Scientist: The target is DNA polymerase-3 subunit epsilon: MRWPFRKSNAALAAEVPDGGLRHYLATPPPPRTCPIEDLPLLAIDFETTGLDADRDHIVSAGMLDVEGLTIPLGSAANILVNPGHDVGQSAVIHQLTDDELLADGVPLAEALDLVFDRLAGRVLLAHHCAVEVGFLTVAVRRLHGIQIDLPAIDTLTLGHRALGMDEDHPPDALRLWRLRRRSSLPTYRGHDAVVDALACAELWLALAQELRIGTLRQALRWS

The starting minibinder has 65 residues: MKKLVYDLDKGIATAYDEKGEILLKVNLRTPEGVERAYEEKFQKLIDAAWNREDVSAEFLPPEQR

The predicted pose of the binder on its target:
């Protein structure tokens, strides 16, 4: 008997409208025995107004596929998320704000569908994945009234393991750029979500090699 | 650029063009390698690769012991 509090993602697929979230829920994830060399991931970085998924908003989502040990750079996508018509309309009328980035953004529900469609059959990869998982799960609960299972590989916790879990570390030792420098990865300029998703994907592959992670099970256990 | 290859055991990143010729090869573990790469040149190769079909970064598997 399973826990009475949760349905599996496959069972939840029937409870949501046709679209990207349903596609994700209905598509089996990679098996836990999947070797790293065959593992499909989606690296995600959210730019947000803050870290509280209940109070803050997603501004953009950068996404990038990882196919085993290969990162297809052509898979890069950036989704701009509109903060809502009421806020944007009021600001435009009174202030004459030039806000082409927000004018190009999509509503949150559409952005979530795009993200989950890309995530179907993949495992989420992020740096400090509590942020991405938190925003996604809160949004799904608010829009559909369900609680999904969203496993993720977290380069922050993997980085902490590589540094040594029982040692004191500088306050910023687990930041993405600090771990990348430690791993002898190149420095990127720019701070948009796609660049950070690439930076996370490269760090994952470096940490997986350092920690000798062989399978999805091990990557998830140590995230 | 067509392919960026990382050899993490050696700390080497090599960028190749569509004909397989080397555009840039950097040892990321030495000051000389970092200076030769010029962060600007490396960044420009990555910036030009976004959304291009069949362009990838690849990580060589670890050496066996």
């Amino acid at each position: 008997m399973r826990w009475p509090f949760r349905k599996s993602n496959a069972a939840l697929a029937a409870e949501v409208p046709d679209g990207g979230l349903r596609h994700y829920l209905a598509t089996p994830p990679p098996p836990r025995t999947c070797p790293i060399e065959d593992l499909p991931l989606l690296a995600i970085d959210f730019e947000t107004t803050g870290l509280d998924a209940d109070r803050d908003h997603i501004v953009s989502a950068g996404m990038l596929d990882v196919e085993g040990l290969t990162i297809p750079l052509g898979s890069a996508a950036n989704i701009l998320v509109n903060p809502g018509h009421d806020v944007g309309q009021s600001a435009v009328i009174h202030q004459l704000t030039d806000d082409e980035l927000l004018a190009d953004g999509v509503p949150l529900a559409e952005a979530l569908d795009l993200v989950f469609d890309r995530l179907a059959g993949r495992v989420l990869l992020a740096h400090h994945c509590a942020v991405e998982v938190g925003f996604l799960t809160v949004a799904v609960r608010r829009l559909h009234g369900i609680q999904i299972d969203l496993p993720a590989i977290d380069t922050l916790t993997l980085g902490h393991r590589a540094l040594g879990m029982d040692e004191d570390h500088p306050p910023d030792a687990l930041r993405l750029w600090r771990l990348r420098r430690r791993s002898s990865l190149p420095t990127y300029r720019g701070h948009d979500a796609v660049v950070d998703a690439l930076a996370c994907a490269e760090l994952w592959l470096a940490l997986a090699q350092e920690l000798r992670i062989g399978t999805l099970r091990q990557a998830l256990r140590w995230s | 650029m067509k392919k960026l290859v990382y050899d993490l055991d050696k700390g080497i990143a090599t960028a190749y063009d569509e004909k397989g010729e080397i555009l840039l090869k950097v040892n990321l573990r030495t000051p000389e390698g970092v200076e030769r790469a010029y962060e600007e040149k490396f960044q420009k190769l990555i910036d030009a690769a976004w959304n291009r079909e069949d362009v990838s970064a690849e990580f060589l598997p670890p050496e066996q012991r």

Where does it sit?

Colleague: Its fourth strand pairs with the target's backbone along L69 to L73. Its helix lies against the target loop around P186 and Y188, and several binder side chains reach a helical surface running from target V194 to Q209. Every structure and binding outcome here comes from computation, and none from measurement.

Scientist: Taking this design as the parent, does the V55K variant gain or lose affinity?

Colleague: It is predicted to lose a great deal. Binder V55, in a loop, makes a backbone hydrogen bond with target L73, whereas lysine finds no lasting contact. The binder shifts, its K2 and L4 now pairing with target L73 and I71, and its D9 releasing target Q209. A charge may be unwelcome beside that nonpolar patch. The parent stays.

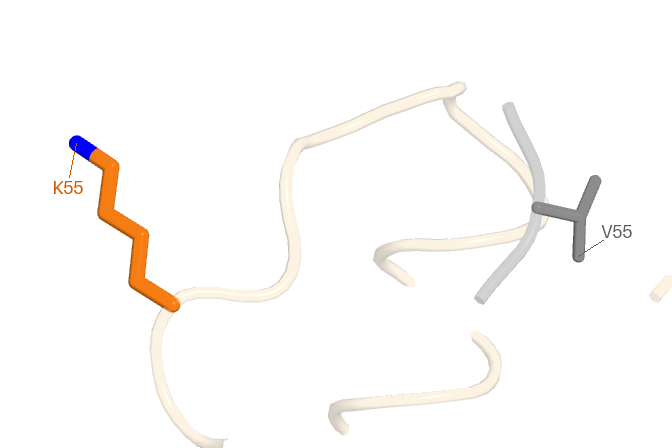
V55K, with the old binder overlaid on the new pose, the old side chain gray and the new orange; target residues, blue in close-ups, are too distant to appear. Dashes in these pictures mark polar contacts in a single prediction; only those that persist from model to model count as bonds in the text.

Scientist: With A57I, would the complex be more or less stable?

Colleague: More stable, by prediction. This strand position keeps its backbone bond to target I71, and isoleucine also reaches target L73 and L198, probably filling nonpolar space that alanine leaves open. Elsewhere, binder E39 gains hydrogen bonds to target T187, while binder Y6 leaves target E202. This becomes the parent.

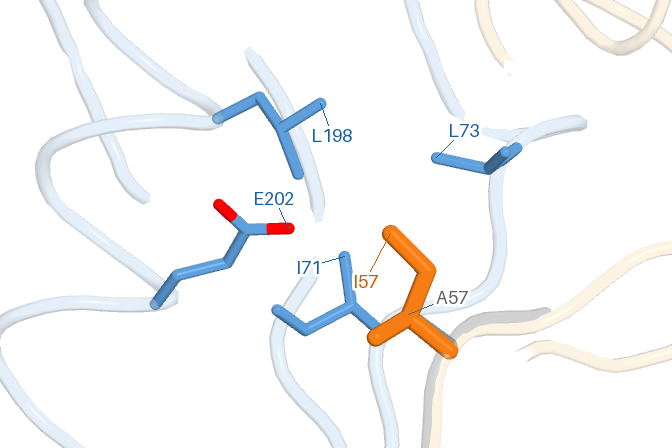
A57I with target I71, L73, L198 and E202.

Scientist: If Y38E/W50H were the only difference, would binding remain the same?

Colleague: No, predicted binding increases. Both changes are in the binder's helix. Y38 has no steady partner, but glutamate rests against target P186 and T187 and hydrogen-bonds to the latter's backbone and side chain. Histidine gives up tryptophan's packing with target L73, A76 and L198, keeps V194 and hydrogen-bonds to D192. Polar groups may suit these loop partners, though neither change can be credited alone. Both enter the parent.

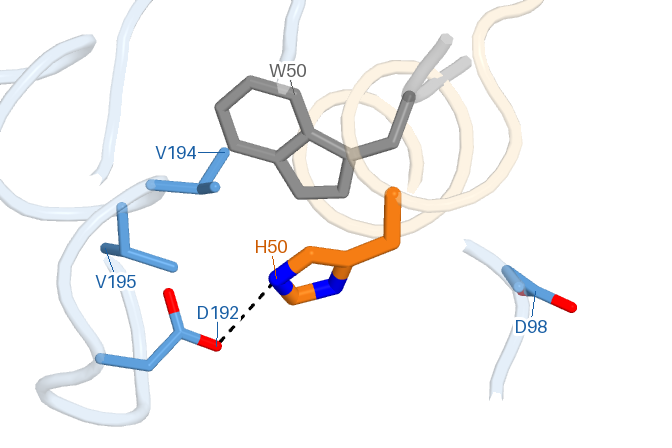
W50H, with the old binder overlaid on the new pose, near target D98, D192, V194 and V195.

Scientist: Is complex formation favoured or disfavoured by R52N?

Colleague: Neither, in the model. The binder's loop arginine touches target G74 and hydrogen-bonds to the backbone of target A76. Asparagine does both and adds a bond to G74's backbone, without evident benefit. R52 stays.

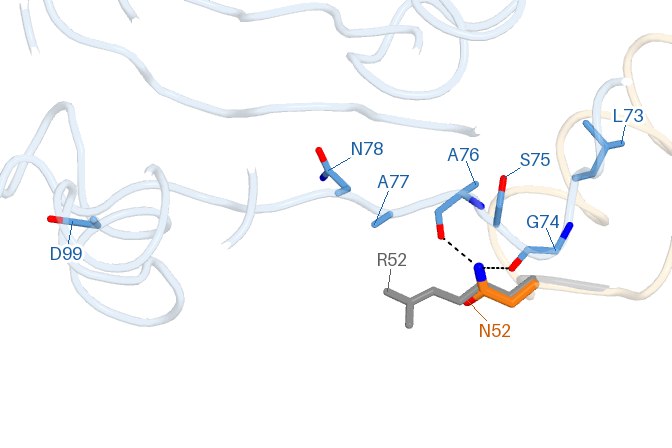
R52N beside target L73 through N78.

Scientist: Tighter or looser binding after L28T?

Colleague: Neither is expected. The loop leucine only grazes target S184, while threonine bonds to it through its own backbone. Binder E39 gains a salt bridge with target R181, but binder Y6, A37 and E38 leave target P186, so the effects may cancel. L28 stays.

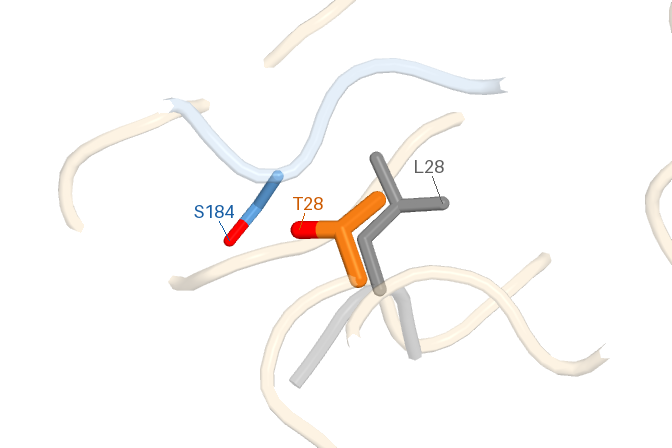
L28T beside target S184.

Scientist: Explain what S56T/P61R does to binding.

Colleague: It leaves predicted binding unchanged. Serine and threonine at strand position 56 both merely skim target I71 and P72. At loop position 61, arginine trades proline's packing against target L69 for a salt bridge with target E37, perhaps an even exchange. Neither change is kept.

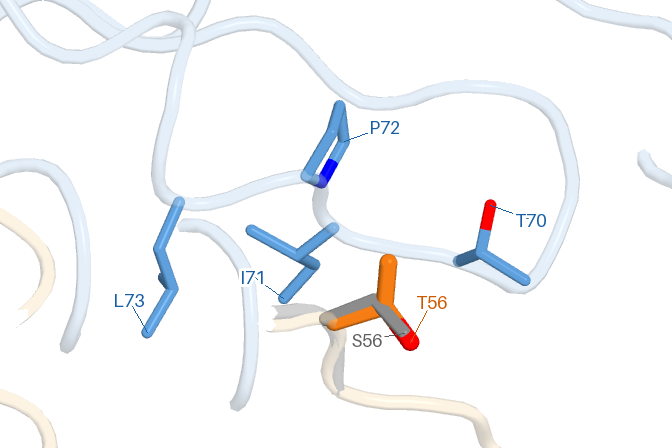
S56T opposite target T70, I71, P72 and L73.

Scientist: Does N51K gain or lose affinity relative to the parent?

Colleague: Neither gain nor loss is predicted. Asparagine and lysine both lack a stable target contact at this helix position, so the added charge presumably has little to act on. N51 stays.

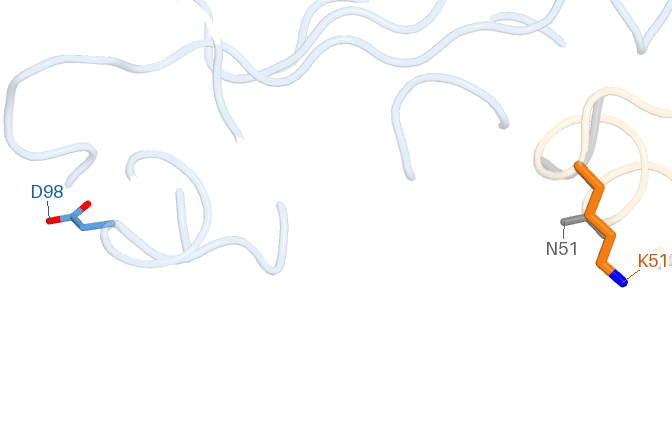
N51K with target D98.

Scientist: Would I57V/P62A make the complex more or less stable?

Colleague: About equally stable, as modelled. Valine preserves the strand's backbone bond to target I71 and packs against target I71 and E202 in place of L73. In the binder's loop, alanine meets target Q209 as proline does. The parent is unchanged.

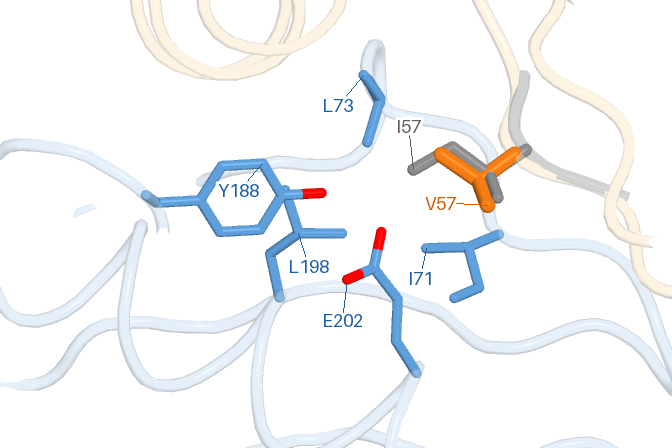
I57V among target I71, L73, Y188, L198 and E202.

Scientist: And with I57V alone, would binding remain the same?

Colleague: Yes, it is expected to. The backbone bond holds and the packing moves in the same way. Both side chains are nonpolar and beta-branched, a shape that suits strands, which may make them interchangeable here. I57 stays.

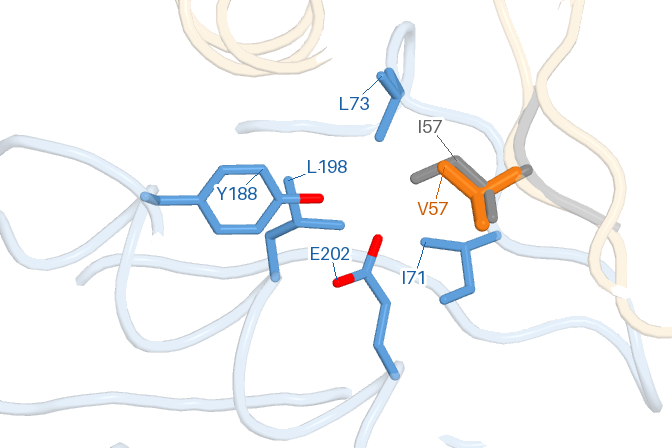
I57V alone, with target I71, L73, Y188, L198 and E202.

Scientist: Does A37L/F42G favour or disfavour complex formation?

Colleague: The prediction favours it. In the binder's helix, leucine contacts target P186 as alanine does, while glycine loses phenylalanine's contact with P186 and just brushes target Y188. Binder L28 and V34 engage target S184, and binder A48 replaces L45 against target L73, although binder Y6 leaves P186 and E38 loses its bond to the side chain of target T187. Removing the ring may let the helix settle differently, but the two changes are not separated. This variant becomes the parent.

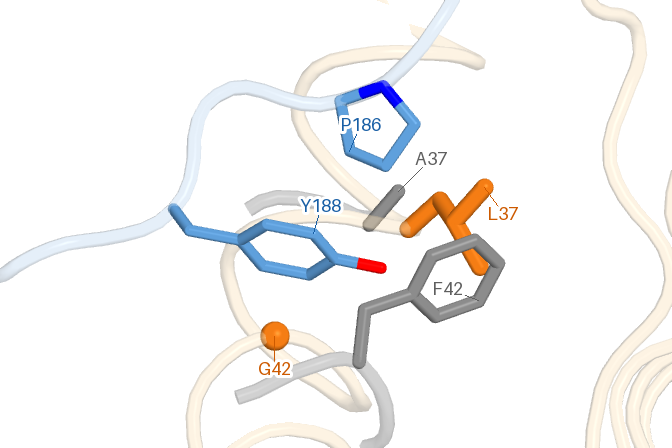
A37L/F42G beside target P186 and Y188.

Scientist: Is binding tighter or looser with P61Y?

Colleague: Neither, according to the prediction. Tyrosine retains proline's contact with target L69, reaches target A208 and Q209, and hydrogen-bonds to the backbone of target L205. Binder L8 and D9 lose their hold on Q209, however, possibly offsetting those additions. P61 stays.

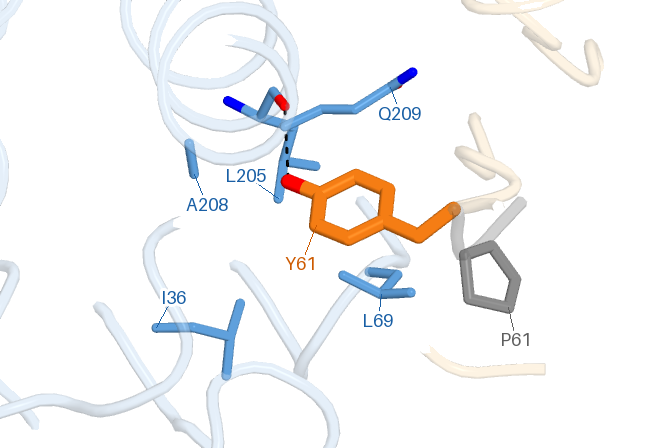
P61Y with target L69, L205, A208 and Q209.

Scientist: What does S56Y do to binding?

Colleague: Computed binding is unchanged. Serine lies loosely across from target T70 to L73, and tyrosine settles against T70. Extra bulk on this face of the strand appears tolerated but unrewarded. S56 stays.

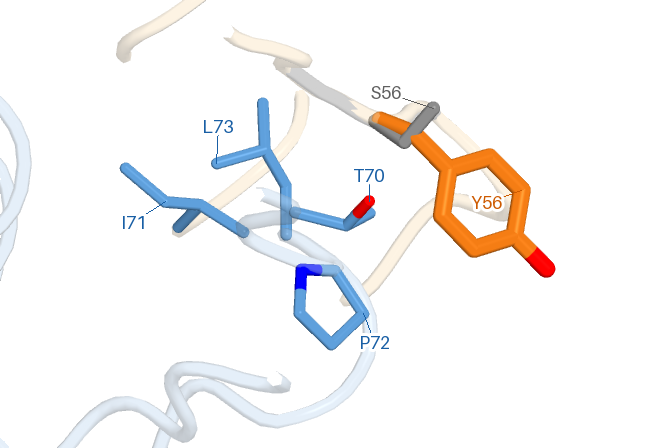
S56Y opposite target T70, I71, P72 and L73.

Scientist: Is affinity lost or gained with A48S?

Colleague: Predicted affinity holds level. Both small residues sit against target L73 from the binder's helix, and serine's hydroxyl gains no hydrogen bond to the target. A48 stays.

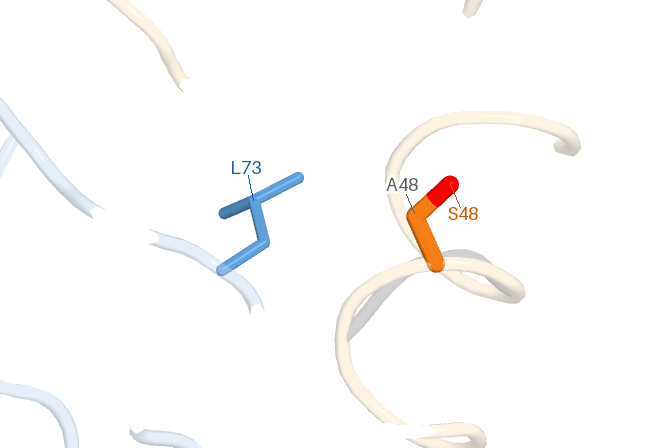
A48S beside target L73.

Scientist: If E38H/E53F went in, would the complex be more or less stable?

Colleague: About equally stable in the model. Histidine reproduces glutamate's packing with target P186 and T187 and its bond to T187's backbone. Loop position 53 pairs with target G74 through backbone atoms, which phenylalanine also supplies. Neither negative charge seems essential, and the parent stays.

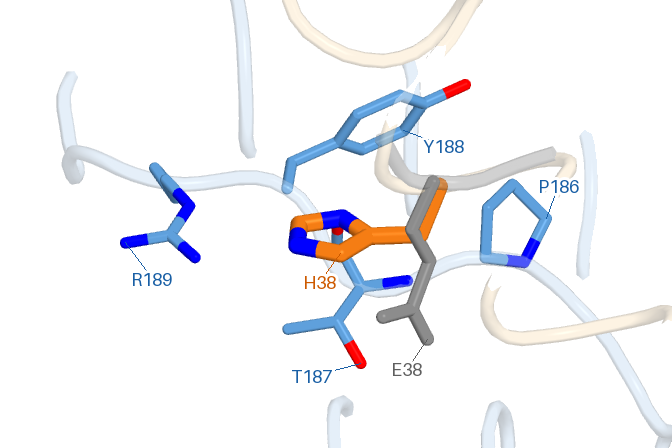
E38H along target P186, T187, Y188 and R189.

Scientist: Would binding stay the same with L8F/I46V?

Colleague: Yes, by prediction. In the binder's loop, phenylalanine keeps leucine's contact with target A206 but loses Q209. In the helix, valine reaches target Y188 and V195 just as isoleucine does. Most packing survives, which may explain the tie. Neither change is carried forward.

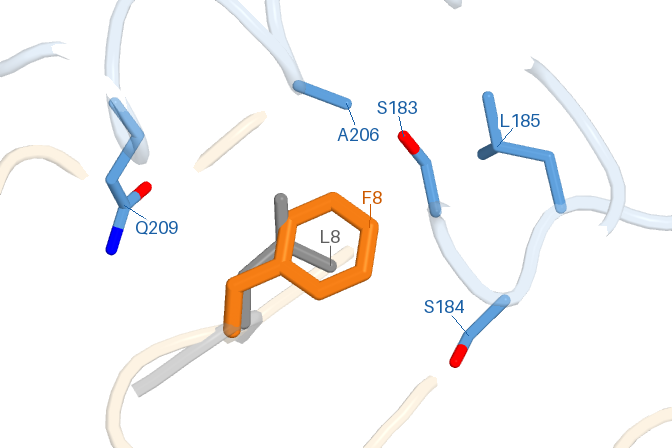
L8F near target S184, L185, A206 and Q209.

Scientist: Is formation of the complex favoured or disfavoured by E38A/P61M?

Colleague: It is modelled as unaffected. Alanine still touches target P186 but loses T187, including the hydrogen bond. Methionine keeps target L69 and adds target E37. Either that bond matters little in this parent or new packing compensates. The parent stays.

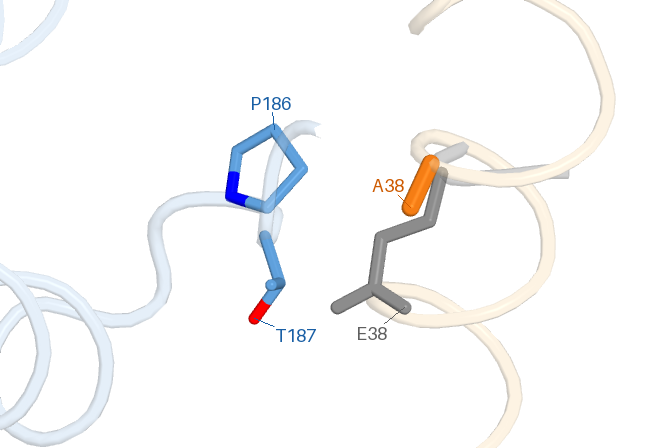
E38A beside target P186 and T187.

Scientist: Tighter or looser after L45M?

Colleague: Neither, really, as computed. Leucine and methionine both lean on target Y188 from the binder's helix, and their similar size and nonpolar character probably serve the ring equally well. L45 stays.

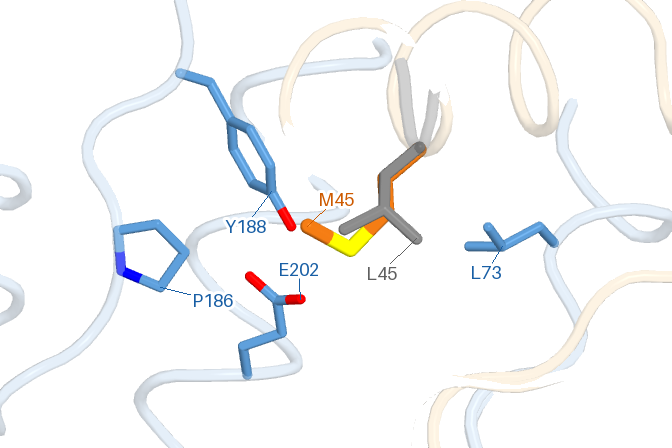
L45M with target L73, P186, Y188 and E202.

Scientist: Explain how H50F/P62Q affects binding.

Colleague: It leaves predicted binding about where it is. Phenylalanine loses histidine's hydrogen bond to target D192 but packs against D192, V194 and V195. Glutamine keeps proline's contact with target Q209 and adds a bond to its backbone. The histidine bond thus seems replaceable, at least in this pairing. Neither change is kept.

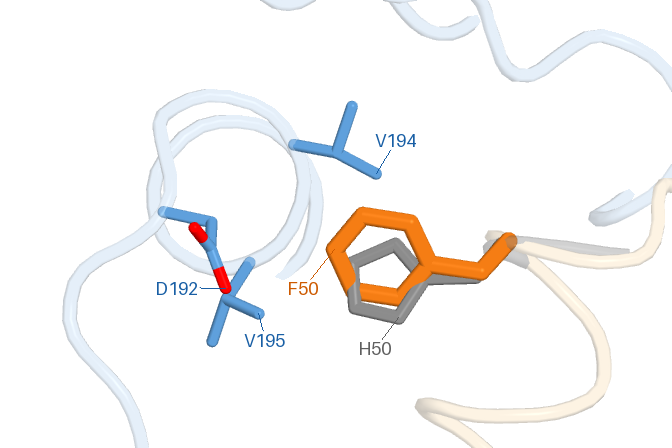
H50F with target D192, V194 and V195.

Scientist: Which design is best overall?

Colleague: The one carrying A37L/Y38E/F42G/W50H/A57I. Its interface is confidently modelled, and it is predicted to bind far better than the start. Its sequence is: MKKLVYDLDKGIATAYDEKGEILLKVNLRTPEGVERLEEEKGQKLIDAAHNREDVSIEFLPPEQR

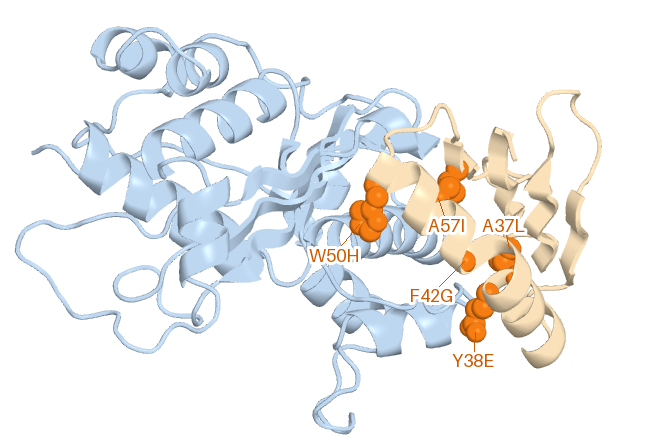
The whole final complex, with the target pale blue, the binder pale orange and side chains that differ from the start as orange spheres.

Scientist: So what does this target want from a binder?

Colleague: The predictions favour backbone pairing from binder E53, V55, I57 and F59 to target G74, L73, I71 and L69, backed by nonpolar side chains. That means valine at 55, isoleucine or valine at 57, and F59 lying against target E202, L205 and A206. Nearby, binder L8, D9 and P62 meet target Q209.

Along the binder's helix, they favour L37 together with G42, and E38 together with H50, facing the target from P186 to V194, although 38 and 50 accept other side chains in the combinations tried. Medium-sized nonpolar residues at 45 and 46 cover target Y188, and a small one at 48 fits against target L73.

The change to avoid is lysine at 55, and reverting to alanine at 57 is also expected to cost binding. Extra contacts from binder positions 52, 56, 61 and 62 bring no predicted gain, so a new hydrogen bond or salt bridge should be judged along with whatever it displaces.